# Substitutions in a minibinder against peptidyl-tRNA hydrolase

The binder covers a surface of peptidyl-tRNA hydrolase where helices, strands and loops meet, mixing glutamates with nonpolar side chains and exposed backbone. All structures and effects described here are computed, by modelling each complex and assessing its interface, rather than measured.

Target sequence: MEREIVQYHIVNSDLIKAYNVPSSKMSVQIGHGCTIIAVEYGHTNLFKEWYGERGNKQKKIVLRGKEKELNKLIELGAIPVYDNGINHVPPGSMTEVVFPPMPKEEAPKIIKRLQIYNG

Starting binder, 71 residues: MVERRLSASEALERARRFLRREIRYARSEEGYFFRLYVRFRAEGYTPEEAQAASEQVLRVIRELLAAGVPQ

Computed backbone of the complex, before any changes:
Amino acid sequence: MEREIVQYHIVNSDLIKAYNVPSSKMSVQIGHGCTIIAVEYGHTNLFKEWYGERGNKQKKIVLRGKEKELNKLIELGAIPVYDNGINHVPPGSMTEVVFPPMPKEEAPKIIKRLQIYNG
Amino acid sequence: MVERRLSASEALERARRFLRREIRYARSEEGYFFRLYVRFRAEGYTPEEAQAASEQVLRVIRELLAAGVPQ
């Protein structure tokens, strides 16, 4: 059985609550995170495997976390995604953090306690 | 299992890249280590290789920061 490789996104639940950020906006931010990871990690072995090798189909899991949790995840290797702030949030607001594709069993323990983002 | 190692020039290049591109994301040496580790693991290093490579690059980062050398 091939190992499960996942790209984790953790959206900022504090921001969503404070500004009533719609799921359509968060969807765009997740897309931005995907672009960032492709640019920064697209050459790596794990990214290539996750992208389409050994039956992988680019699995993503989108969770939600408080800003304090997101800041800790950045220390553990996640990349923050910032919005330009035009319509819903202050300029430069951190909308999510995103990890490069990784084996599911290697995800930080914090991730295992976070709930699915349901919009 | 073949052990993957960085040359001195590779470690320096990695340290300079980190200082230029990634240091703004972490506020501690623990954070520096984890970000390096995640990248080496993504590049296919085993856990042991990634640990060693990250420690090697982190030592060079410390040296560059102590010297005040621009990256």

Target residues are labelled as such; all others belong to the binder. In the binder's first helix, R17 and R21 form salt bridges with target E40, and Y25 rests on target P80. Loop residues R27 and S28 hydrogen-bond to target E75, and the second helix makes contacts from F34 to E43. Each variant derives from and is compared with the template, the best design so far.

## R to Y at position 41 and A to E at position 42

Predicted binding after these substitutions deteriorates sharply, and no reliable pose emerges. In the template, R41 pairs with target E106, while A42 nestles against target Y41 and T44 and bonds backbone to backbone with target N45 and L46. A lost charge pair or crowding by glutamate could each contribute.

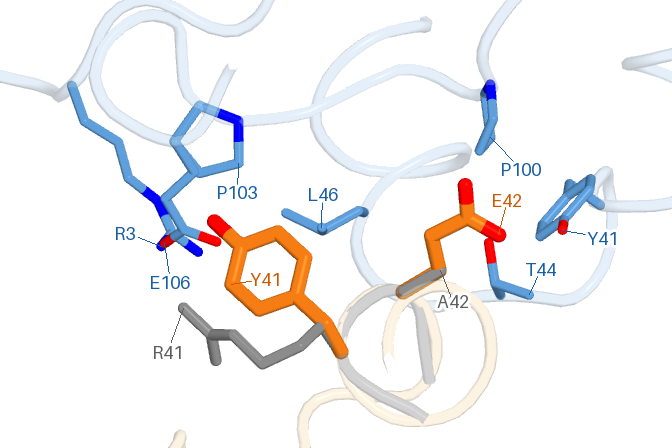
R to Y at position 41 and A to E at position 42, overlaid on the template pose near target Y41, T44 and E106, with old side chains gray, new ones orange and target residues blue. Each close-up shows one of several predicted models, with close polar atoms joined by dashes; the discussion ignores those that don't recur across predictions.

## R to K at position 27

The computed interface with lysine is likely as good as the template's, and the template is retained. The backbone hydrogen bond to target E75 persists, plausibly because it needs no particular side chain. Lysine adds packing against that glutamate without evident benefit.

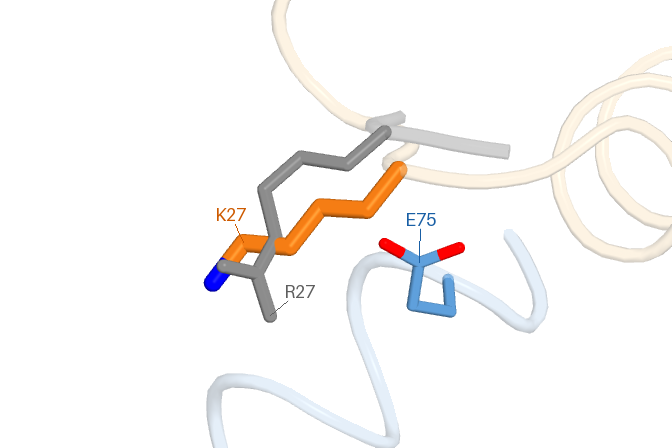
R to K at position 27, beside target E75.

## R to I at position 39

With isoleucine in place, modelled binding is far weaker than for the template, and the pose is uncertain. R39, in the second helix, lies against target Y41 and engages both the carboxylate and backbone of target E40. Isoleucine's short, nonpolar side chain can supply neither polar contact.

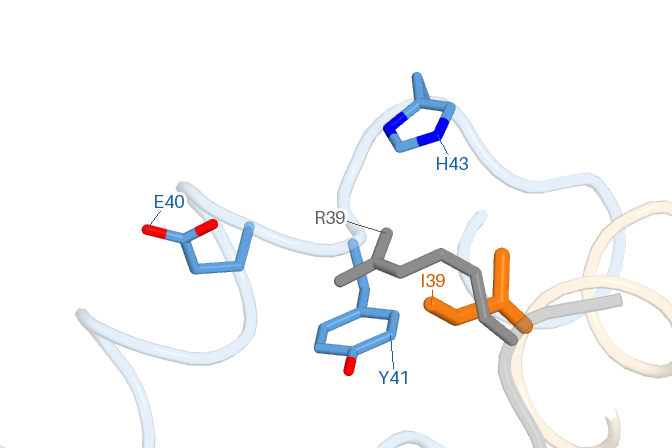
R to I at position 39, near target E40, Y41 and H43.

## R to I at position 35 and A to I at position 42

This variant is predicted to be a much weaker binder, with no dependable placement. R35 hydrogen-bonds to the backbone of target I74 and A78, which isoleucine's side chain cannot do. Branching at position 42 may also crowd target Y41 and T44, but the effects cannot be separated.

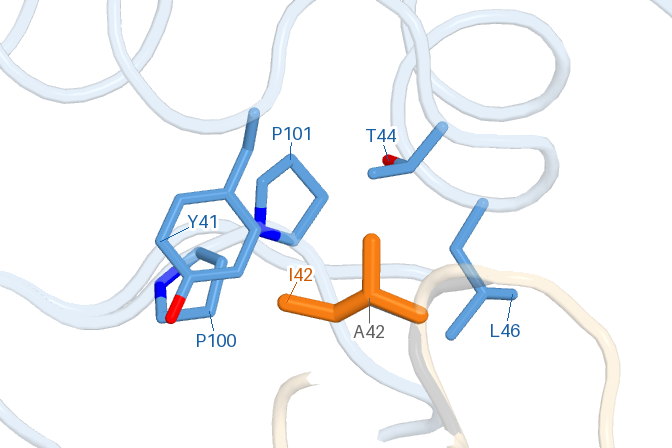
A to I at position 42, overlaid on the template pose near target Y41, T44 and L46.

## G to E at position 31

Computed binding after this substitution deteriorates greatly, leaving the complex ill-defined. G31, in the second helix, only grazes target E75. Glutamate probably brings unwelcome bulk and negative charge beside that acidic residue.

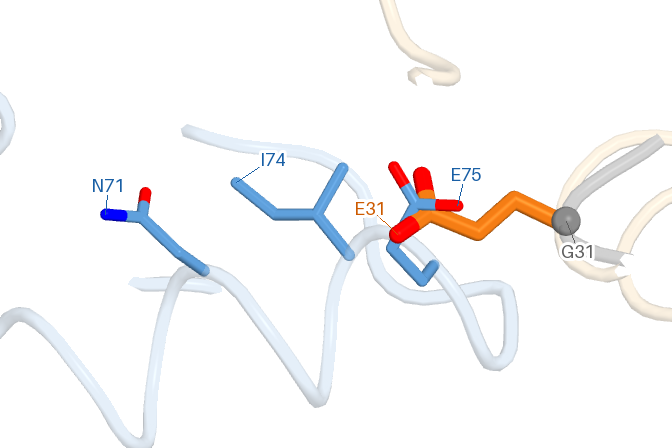
G to E at position 31, overlaid on the template pose near target N71, I74 and E75.

## R to E at position 21 and R to M at position 27

The predicted interface is far worse than the template's, and its geometry is unreliable. Charge reversal at position 21 could turn attraction to target E40 into repulsion. R27 bonds to target E75 through its backbone, and methionine's share of the loss is unknown.

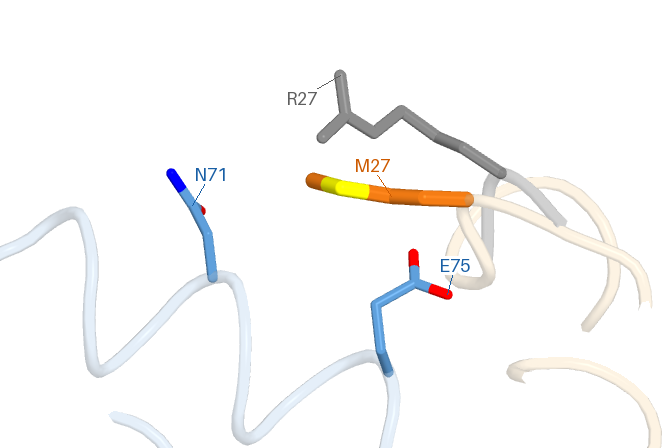
R to M at position 27, overlaid on the template pose near target N71 and E75.

## F to G at position 34

With glycine in place, predicted binding is stronger, and this variant becomes the template. F34 leans on target L76, whereas G34 merely skims target E75, L76 and G77. Elsewhere, Y25 gains packing with target I79, R27 hydrogen-bonds to target N71, and R35 shifts a hydrogen bond from the backbone of target I74 to that of target G77. Removing the ring may let neighbouring residues settle more favorably.

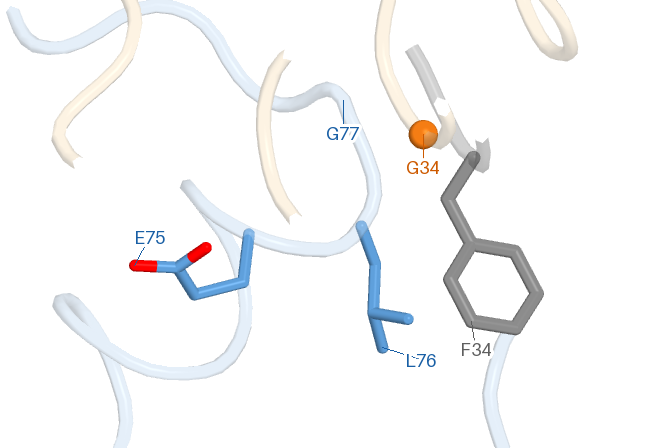
F to G at position 34, facing target E75, L76 and G77.

## R to K at position 21

The lysine variant is expected to be a far weaker binder than the new template. The salt bridge to target E40 disappears, K21 finds no lasting partner, and the contacts just gained by Y25, R27 and R35 are lost. Positive charge alone appears insufficient; arginine's reach and broad guanidinium group may matter.

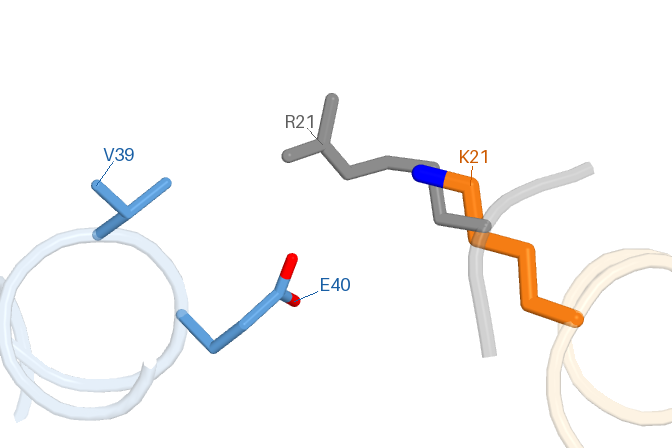
R to K at position 21, near target V39 and E40.

## Y to R at position 25

Predicted binding after this substitution remains comparable, so Y25 stays. Arginine preserves the packing against target I79 and P80 and adds a salt bridge to target E40. However, R21 and R39 lose theirs, suggesting that the glutamate simply exchanges partners.

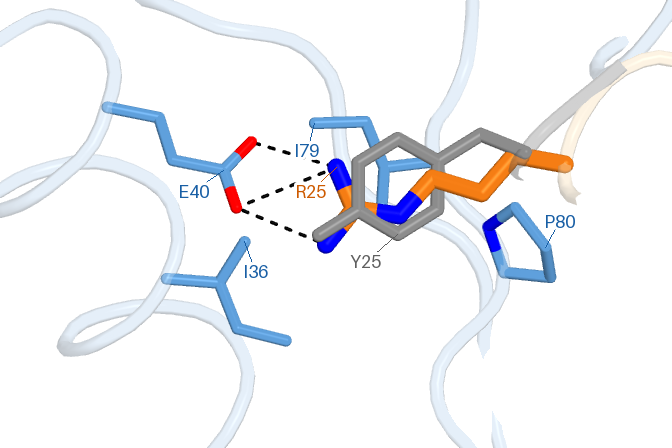
Y to R at position 25, near target E40, I79 and P80.

## R to L at position 21 and R to I at position 35

The modelled interface is much poorer than the template's. L21 loses the salt bridge to target E40 and makes no stable contact. I35 gives up hydrogen bonds to the backbone of target G77 and A78 and packing with target I79, only brushing target G77. Either loss could be responsible.

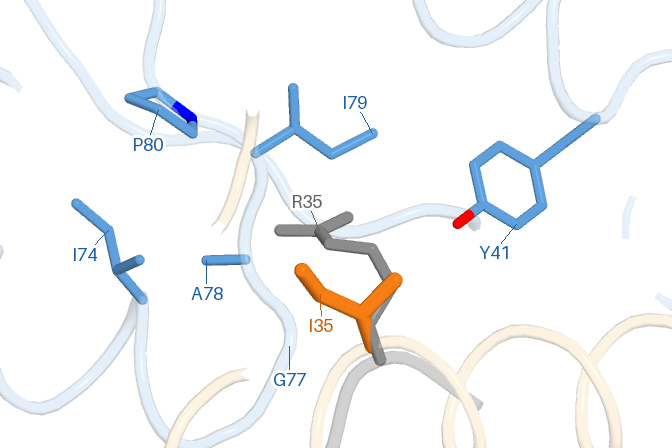
R to I at position 35, near target G77, A78 and I79.

## G to L at position 34

With leucine in place, computed binding is far weaker, and the binder has no well-defined pose. Like the comparison with phenylalanine, this suggests that bulk fits poorly opposite target E75, L76 and G77.

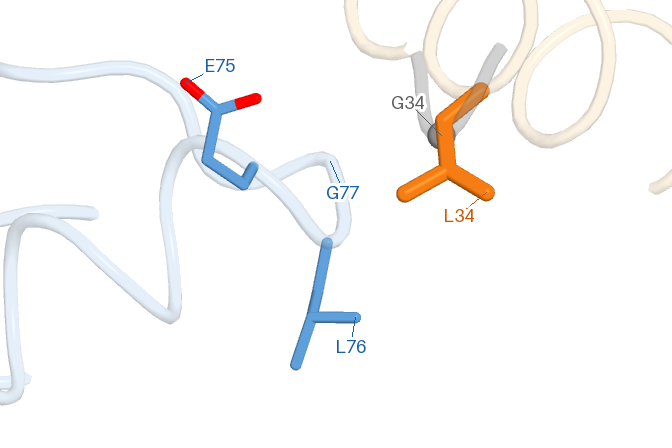
G to L at position 34, facing target E75, L76 and G77.

## R to G at position 41 and E to L at position 43

This variant is modelled as a much weaker binder, with uncertain placement. Glycine cannot keep the salt bridge to target E106 and may loosen the helix. Leucine replaces a residue that touches target T44 and bonds through its backbone to target N45. Neither substitution is tested alone.

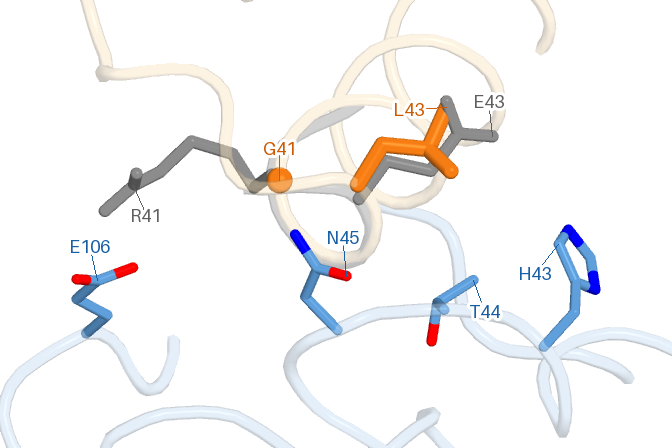
R to G at position 41 and E to L at position 43, overlaid on the template pose near target T44, N45 and E106.

## V to L at position 38 and R to K at position 39

Expected binding after these substitutions remains comparable, and the template is unchanged. V38 contacts target P100, while leucine also reaches target G77 and F99. K39 loses the salt bridge to target E40 but keeps the bond to its backbone and the packing with target Y41. E22 now lies near the like charge of target E40, so gains and losses may cancel.

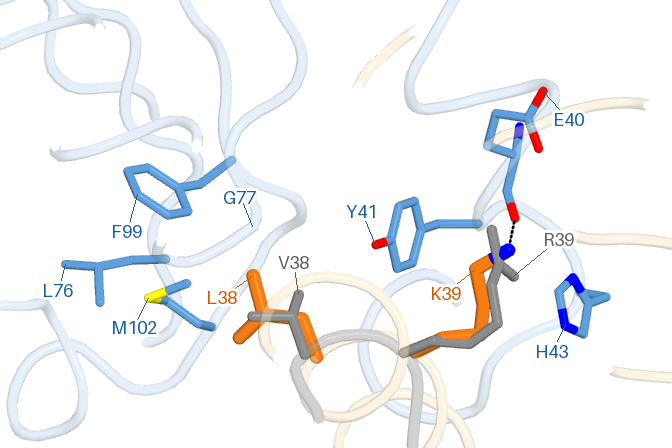
V to L at position 38 and R to K at position 39, near target E40, Y41, G77 and F99.

## A to K at position 42 and E to R at position 43

The computed interface falls far below the template's, with no trustworthy pose. Two long cationic side chains enter where the binder's backbone meets target N45 and L46. Crowding would fit every replacement of A42, although each comes with another substitution.

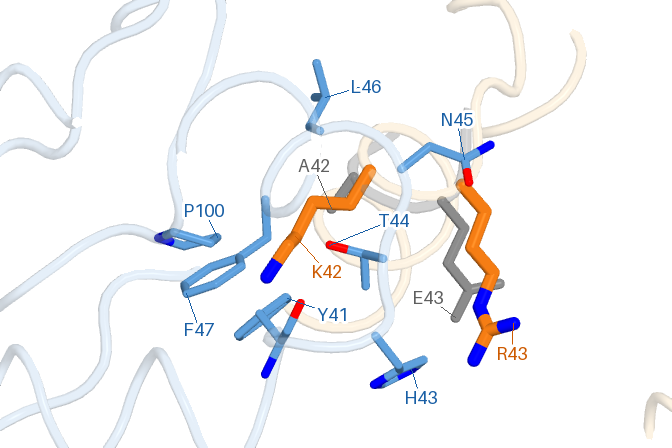
A to K at position 42 and E to R at position 43, overlaid on the template pose near target Y41, T44, N45 and L46.

## V to P at position 38

With proline in place, predicted binding is far weaker, and the docking is unresolved. Proline lacks the amide hydrogen needed within a helix, so it probably distorts the segment facing target P100.

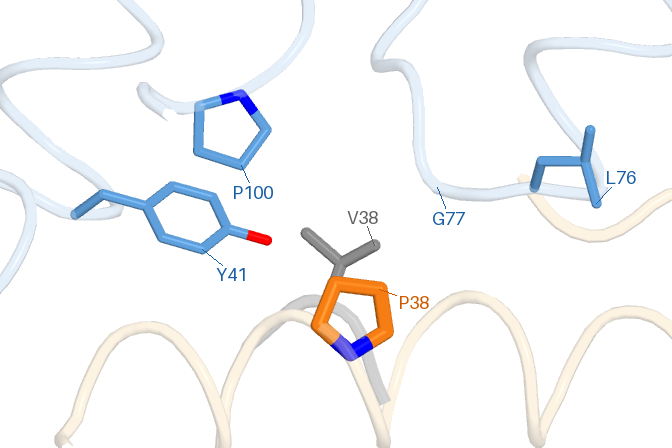
V to P at position 38, near target Y41, G77 and P100.

## R to Q at position 21 and S to D at position 28

This variant is predicted to be a far weaker binder and lacks a credible pose. Neutral glutamine cannot form a salt bridge with target E40. Aspartate puts a negative charge where serine hydrogen-bonds to target E75. Both changes plausibly suit this acidic surface poorly.

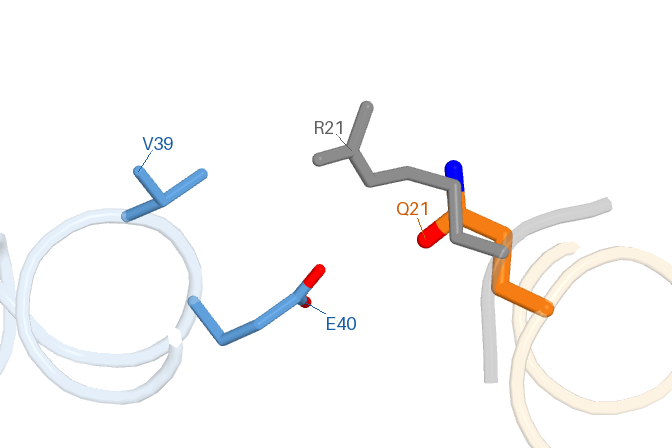
R to Q at position 21, near target V39 and E40.

## R to M at position 35 and V to L at position 38

Predicted binding after these substitutions improves, and both enter the template. Methionine forfeits arginine's hydrogen bonds to the target backbone but, unlike isoleucine, maintains packing with target G77 and I79. L38 again extends from target P100 to target G77 and F99.

This nonpolar fit may outweigh the costs: Y25 leaves target P80, R39 loses its salt bridge, and E22 approaches target E40. Neither substitution earns sole credit, since neither appears alone.

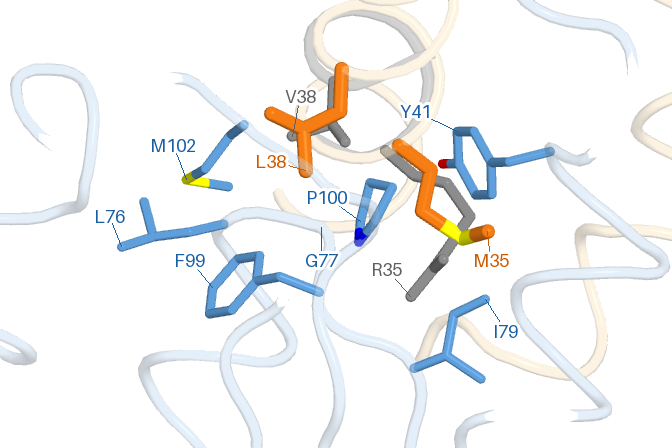
R to M at position 35 and V to L at position 38, near target G77, I79, F99 and P100.

## E to K at position 30

The modelled interface with lysine is likely equal to the template's, and E30 is kept. Both side chains rest against target E75 from the second helix. Lysine forms no salt bridge there, which may explain why reversing the charge brings no gain.

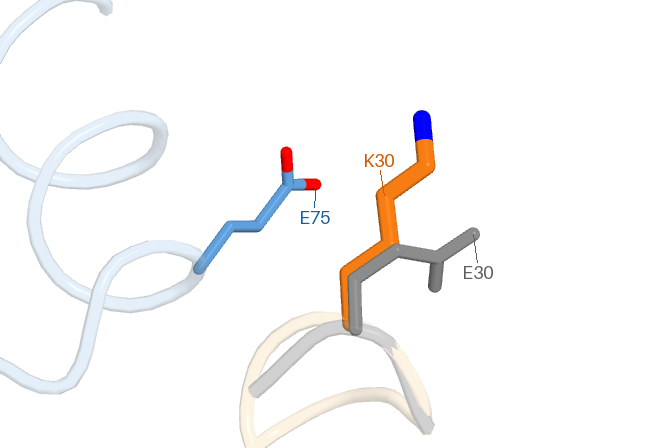
E to K at position 30, beside target E75.

## The resulting design and the target's preferences

Best design: MVERRLSASEALERARRFLRREIRYARSEEGYFGMLYLRFRAEGYTPEEAQAASEQVLRVIRELLAAGVPQ

It carries F to G at position 34, R to M at position 35 and V to L at position 38. Its interface is confidently modelled, and it is predicted to bind far better than the starting design.

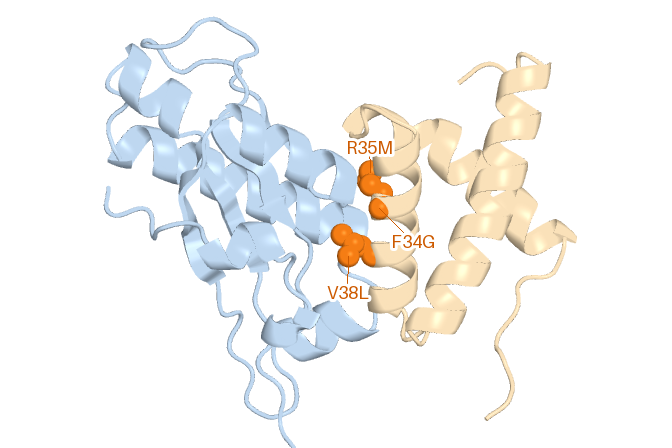
The final complex, with the target pale blue, the binder pale orange and side chains that differ from the start as orange spheres.

The predictions favor a nonpolar centre on the second helix. This combines glycine at position 34, flexible methionine at position 35 against target G77 and I79, and leucine at position 38 against target F99 and P100. A small residue appears to suit position 42, where the two backbones meet.

Around this centre, they favor basic and hydrogen-bonding side chains. In the final model, R21, R24 and Y25 engage target E40, R27 bonds to target N71 and Y82, and R41 pairs with target E106. Arginine is strongly preferred to lysine at position 21. Position 39 seems to need a long hydrogen-bond donor that reaches the backbone of target E40, while its salt bridge is dispensable.

The predictions disfavor bulk at position 34, glutamate at 31, proline at 38 and isoleucine at 39. On the less direct evidence of paired substitutions, they also argue against isoleucine at 35, larger residues at 42, acidic residues at 21 or 28, and replacing R41.